# Nanobody variants against an archaeal Sm protein

The target was an Sm domain-containing protein from Archaea, a member of a family known for forming RNA-binding rings. The site lay mainly on its β-strands, extending into adjoining loops and a helical segment.

Target sequence: MEPSRKPLNVLSRSVNSYIIIKLKDGLEYRGVMTQCDGYMNIVLEGATEYLDGQPSTNYGNVFIRGNNILYIILDAKRQVPP

Starting nanobody (VHH) sequence: EVQLVESGGGLVQPGGSLTLSCAASGFTFSTRTMAWYRQAPGKKRELVAGITSDGLTYYMDSVKGRFTISRDNAKNSVYLQMNSLRAEDTAVYYCATNGDSGFLPLDEGAYGLWGQGTLVTVSS

Structure prediction before any mutation:
Amino acid sequence: MEPSRKPLNVLSRSVNSYIIIKLKDGLEYRGVMTQCDGYMNIVLEGATEYLDGQPSTNYGNVFIRGNNILYIILDAKRQVPP
Amino acid sequence: EVQLVESGGGLVQPGGSLTLSCAASGFTFSTRTMAWYRQAPGKKRELVAGITSDGLTYYMDSVKGRFTISRDNAKNSVYLQMNSLRAEDTAVYYCATNGDSGFLPLDEGAYGLWGQGTLVTVSS
């Protein structure tokens, strides 16, 4: 079983950048990715939940399981003030 | 009554091992993220390890490879196996929980239920 090589390389080069993570439960989280690992587990700083494009809850620093991630948008611009 | 009760702390020599336990009651344990924090004298409380409801683990860098967090949902318990203990591991260790299973909060303020703590002393 071969792990994902290309997304991990792109992801690790984007450490310390603002990203958007869509989870499989349908919720979206935005913040600065400060760590990632080989299983796409991510530490997100200033993690803010978004519902229908609007910010809702700020959870602060969180660890997000890679297996819960539907997709990641890298190098996103922060477009909605807190 | 909703509570978390830690046990297993004690005095141990450097290089030794301890297993901490945390027993939960009064809430649905199997759906909760569980964490171990520690506080050394004069320092801020820090996250040591966490485990999500489906068993994904997180460790602070200084304990990776030495500590293992695990859970037993049938016993409503979370454990911290501590190996290769060092003097800097001396602290009161606390069990804490958050209700969300989609991620593990890293900030102390996100945890709403805490135990009373168990003292671990690593000393020659």

All structures and outcomes here were computed predictions, and none was measured in a laboratory. Residues are numbered sequentially along each chain, without an antibody numbering scheme.

In the starting model, the nanobody's CDR2 lay against target N41, F63 and R65, while CDR3 followed the target segment from Y59 to I64. Each variant was compared with the working design, meaning the best sequence up to that point.

## D54→N

Predicted affinity decreased with D54→N in CDR2. The aspartate had formed a salt bridge with target R65, and asparagine offers a similar shape without the charge. Losing that attraction was a plausible cause, although the variant could not be placed reliably on the target.

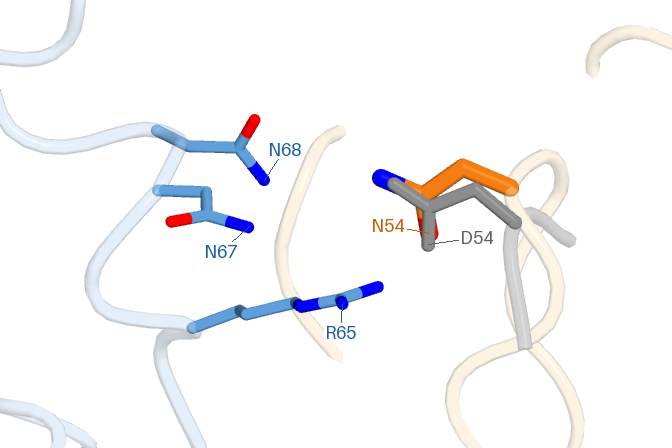
Binder D54→N near target R65, N67 and N68, with the old side chain gray, the new one orange and target residues blue. The close-ups each come from a single predicted structure, whose polar contacts are dashed; the text goes by what most predictions agree on, which may be fewer bonds.

## G102→A and D107→G

Together, G102→A and D107→G in CDR3 were predicted to be deleterious. G102 had only grazed target I64, R65 and N68, whereas D107 had hydrogen-bonded to target N61. Glycine cannot supply those side-chain bonds, but the binding geometry was uncertain and neither change was tested alone.

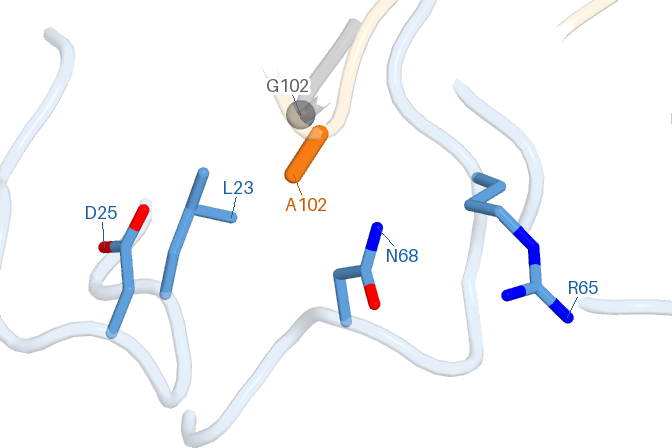
Binder G102→A beside target L23, D25, R65 and N68.

## D54→S

The D54→S variant was predicted to bind more weakly. No dependable model of the complex emerged, but short, neutral serine presumably could not replace the salt bridge to target R65.

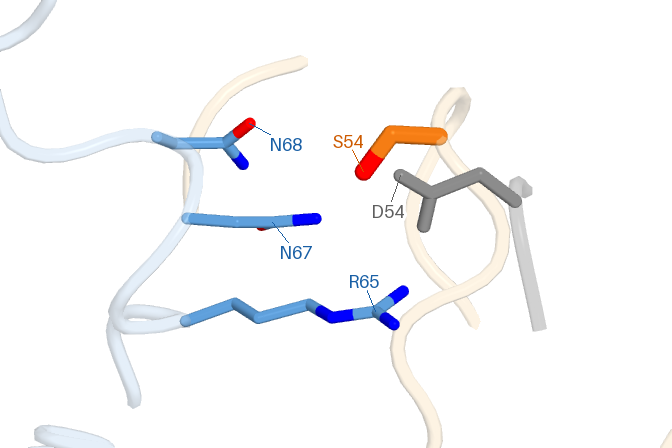
Binder D54→S with target R65, N67 and N68.

## L104→F

Predicted affinity fell with L104→F in CDR3. The leucine had rested against target F63, and their backbones had shared a hydrogen bond. A bulky ring may have disturbed this close pairing, though its placement remained unresolved.

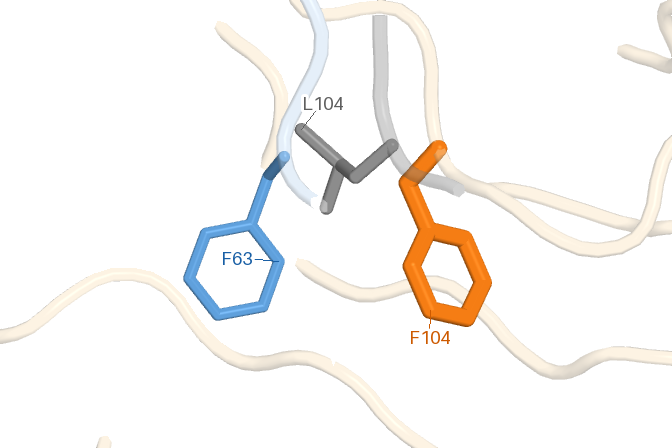
Binder L104→F next to target F63.

## G102→L

G102→L was expected to enhance affinity and entered the working design. Where glycine had scarcely reached the target, leucine contacted target L23, D25 and N68, and its backbone hydrogen-bonded to N68. The larger hydrophobic side chain probably filled space that glycine had left empty.

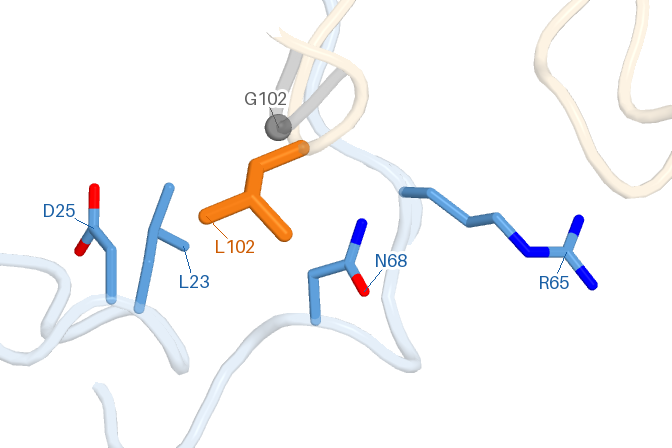
Binder G102→L among target L23, D25, R65 and N68.

## D107→E

With D107→E, predicted affinity decreased. Glutamate touched target G60 and N61 and hydrogen-bonded to N61, but lacked aspartate's bond to that residue's backbone. Since the charge was unchanged, the extra methylene probably put the carboxylate in a less suitable position.

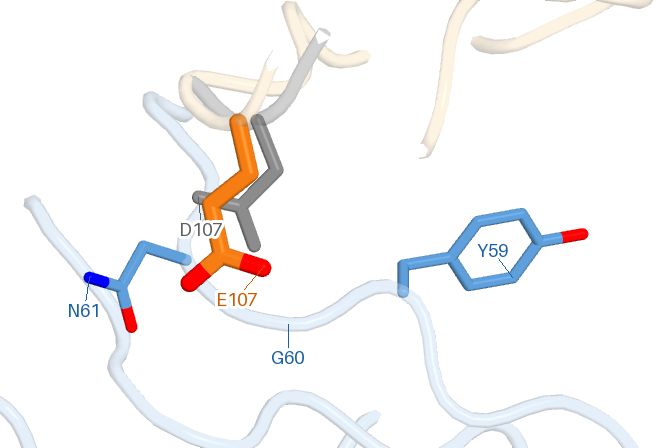
Binder D107→E alongside target Y59, G60 and N61.

## F103→Y and L104→F

Combining F103→Y and L104→F made predicted affinity fall sharply. F103 had occupied a largely hydrophobic patch of target Y29, Y59, V62 and I64, where an added hydroxyl might be costly to bury. However, L104→F had already been unfavorable alone, and without a reliable structure the tyrosine's share was unclear.

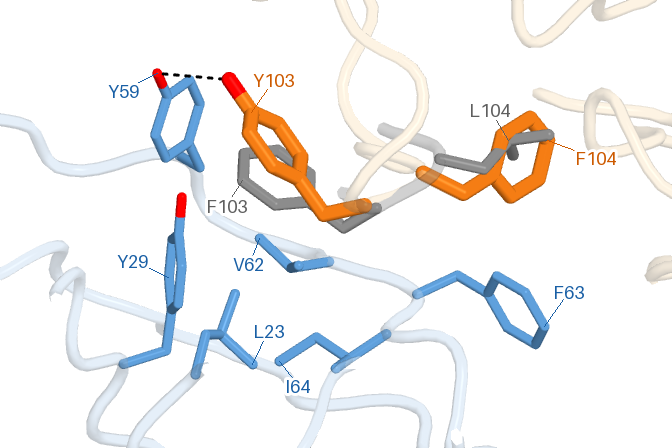
Binder F103→Y and L104→F with target Y29, Y59, V62, F63 and I64.

## D107→P

D107→P was predicted to be strongly deleterious. Proline cannot reproduce aspartate's hydrogen bond to the backbone of target N61, and its ring restricts the shape of a loop. Either effect could have contributed, as the complex was too uncertain to interpret.

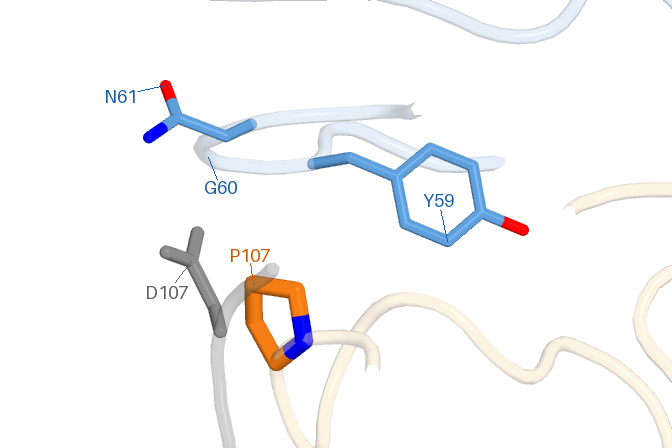
Binder D107→P near target Y59, G60 and N61.

## L102→G and L106→I

The variant carrying L102→G and L106→I was predicted to bind far more weakly. The reversion removed a side chain already seen to help. L106 had nestled against target V43, N61, V62 and F63, with a backbone hydrogen bond to N61. Isoleucine, which branches closer to the backbone, might have strained that fit, but it was not tested alone and no trustworthy geometry was obtained.

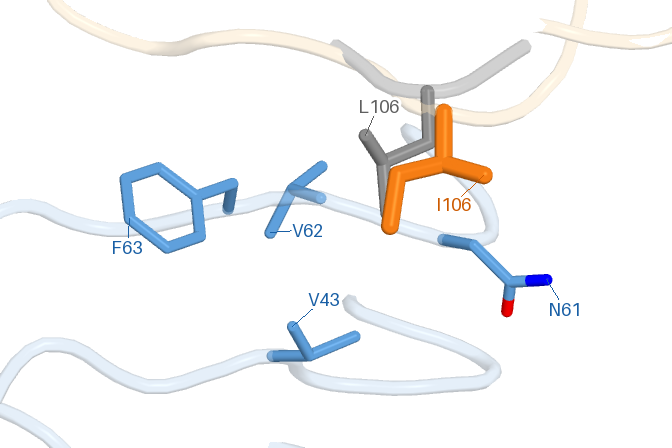
Binder L106→I with target V43, N61, V62 and F63.

## D54→Y

D54→Y was expected to reduce affinity. Tyrosine made a hydrogen bond to target N68 in place of the salt bridge to target R65. The new neutral contact apparently did not compensate for losing a compact, charged side chain.

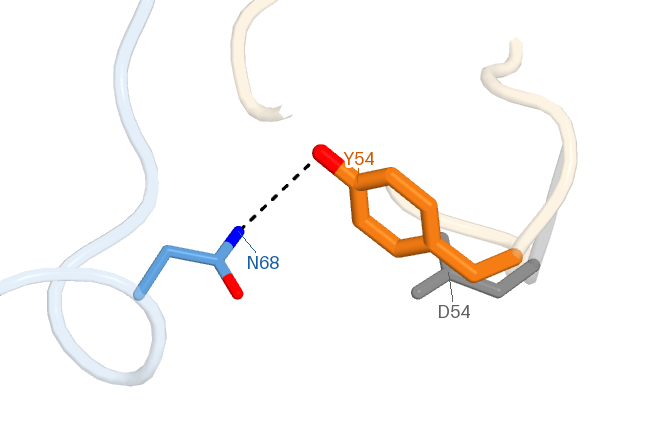
Binder D54→Y near target N68, with the old binder laid onto the new pose.

## D100→R and F103→I

Predicted affinity rose when D100→R and F103→I were made together, and both CDR3 changes were carried forward. D100 had made no consistent contact, whereas arginine lay against target L27 and Y59 and formed a salt bridge with target E49. I103 retained phenylalanine's contacts with target Y29, Y59, V62 and I64, while binder L102 lost its backbone bond to target N68.

Arginine's long, positively charged side chain suits a surface where hydrophobic residues adjoin an acidic one. That offered a likely explanation, but no variant separated the two changes.

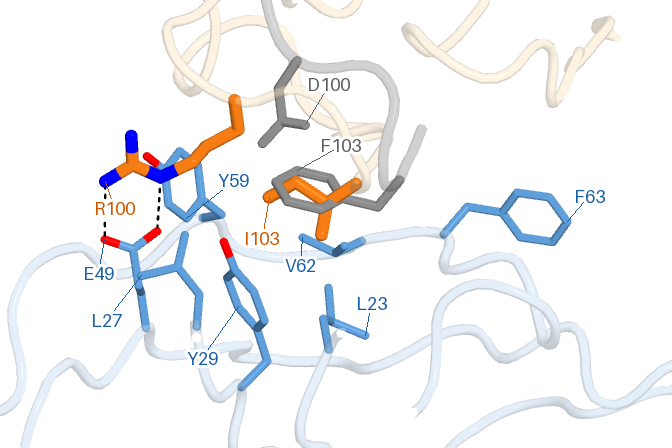
Binder D100→R and F103→I with target L27, Y29, E49, Y59 and V62.

## D107→L

D107→L lowered predicted affinity. In the working design, aspartate hydrogen-bonded to both the backbone and the side chain of target N61. Leucine merely brushed target G60 and N61, suggesting that this position depended on polar interactions.

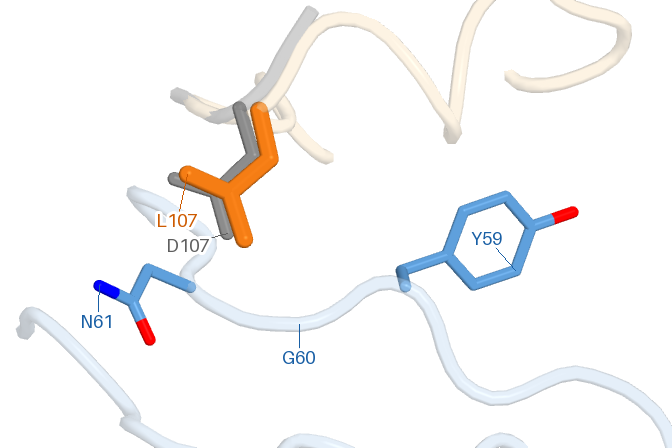
Binder D107→L beside target Y59, G60 and N61.

## P105→Q

A large decrease in predicted affinity followed P105→Q in CDR3. Proline had made only glancing contact with target Y59, N61 and V62, so direct contacts did not explain the result. It may have held its neighbors, binder L104 and L106, in position for backbone pairing, but the variant gave no reliable structure to check this against.

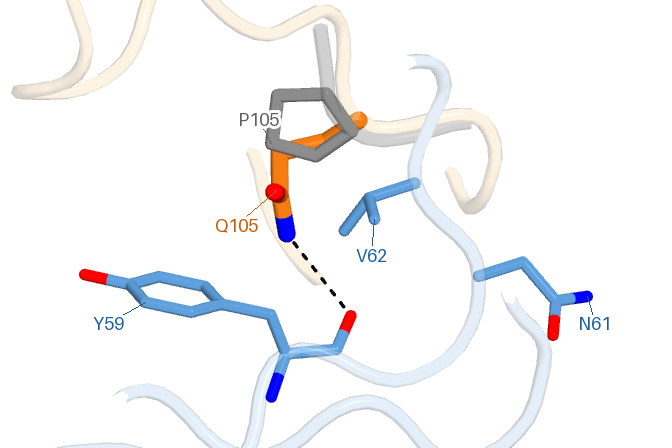
Binder P105→Q near target Y59, N61 and V62.

## Y58→R

Y58→R in CDR2 was predicted to be about neutral, and the working design kept tyrosine. Both residues leaned against target F63. Arginine's aliphatic stem and flat guanidinium group can each lie against an aromatic ring, which may explain the tolerance.

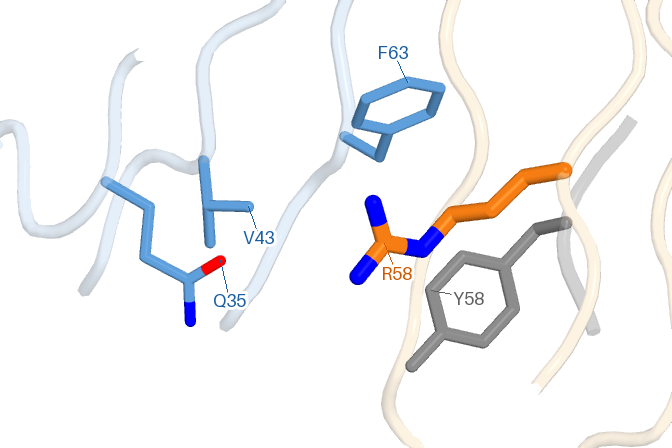
Binder Y58→R with target Q35, V43 and F63.

## D54→A

Weaker binding was predicted for D54→A. By this stage, D54 was modelled with a hydrogen bond to target N68 instead of the salt bridge to target R65. Alanine made no lasting contact, consistent with aspartate being useful through either polar partner.

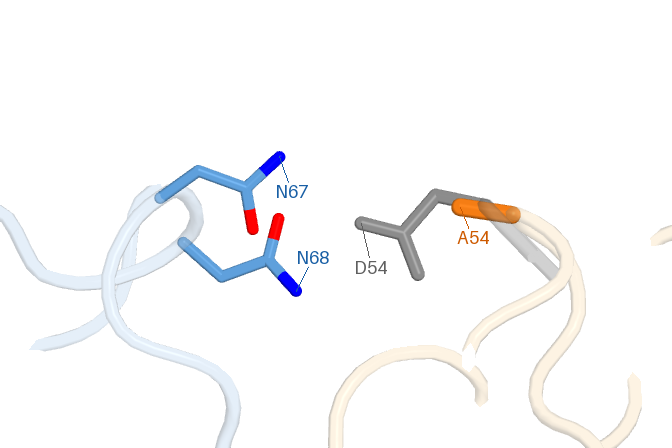
Binder D54→A beside target N67 and N68.

## I103→M and L104→Y

The pair I103→M and L104→Y was expected to reduce affinity greatly. I103 had covered target Y29, Y59, V62 and I64, and L104 had paired with the backbone of target F63. The new arrangement was uncertain. The result matched the other variants with an aromatic residue at binder position 104, although flexible methionine could also have contributed.

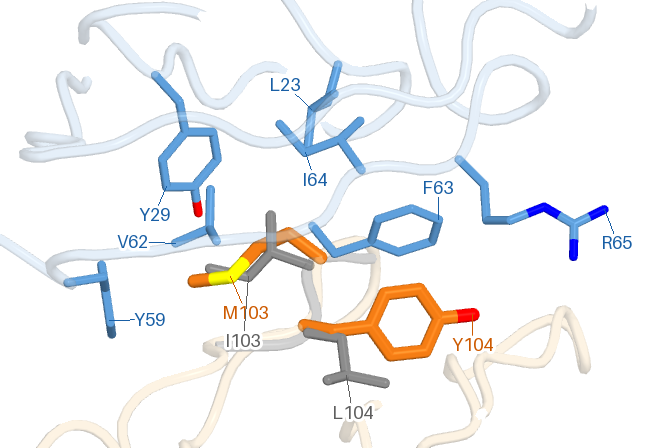
Binder I103→M and L104→Y among target Y29, Y59, V62, F63 and I64.

## L56→G

The L56→G variant was predicted to bind more tightly and became the working design. This CDR2 leucine had contacted target F63 and R65, whereas glycine only skimmed R65, so the contacts did not account for the gain. Removing the side chain may have relieved crowding or let the loop adopt a more comfortable shape.

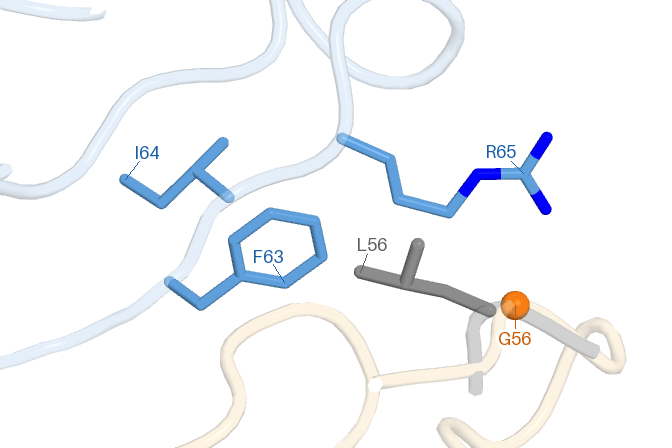
Binder L56→G near target F63, I64 and R65.

## The resulting design

The best design overall combined L56→G, D100→R, G102→L and F103→I. Its predicted affinity was far higher than that of the starting nanobody, and its interface was modelled with confidence.

Final sequence: EVQLVESGGGLVQPGGSLTLSCAASGFTFSTRTMAWYRQAPGKKRELVAGITSDGGTYYMDSVKGRFTISRDNAKNSVYLQMNSLRAEDTAVYYCATNGRSLILPLDEGAYGLWGQGTLVTVSS

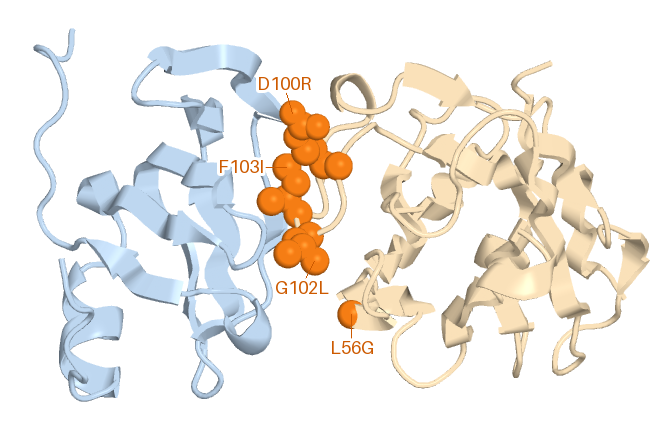
The whole final complex, with the target pale blue, the binder pale orange and side chains that differ from the start as orange spheres.

## What this target wants from a binder

The predictions favored an interface carried mainly by CDR3, with binder L104 and L106 pairing through their backbones with target F63 and N61, respectively, and P105 between them. Beside this stretch, they favored leucine at binder position 102, against target D25 and N68, and a hydrophobic residue at 103, against target Y29, Y59 and I64. Isoleucine served there in combination with binder R100, whose long, positive side chain reached target E49.

Short, acidic side chains were preferred at two binder positions: D107, facing target N61, and D54, facing target R65 or N68. Elsewhere in CDR2, glycine was preferred to leucine at 56, while either tyrosine or arginine at 58 could cover target F63.

The predictions argued against replacing either aspartate or P105, and against aromatic residues at binder position 104. Evidence against binder Y103, M103 and I106 was less direct, because each appeared only alongside another suspect change.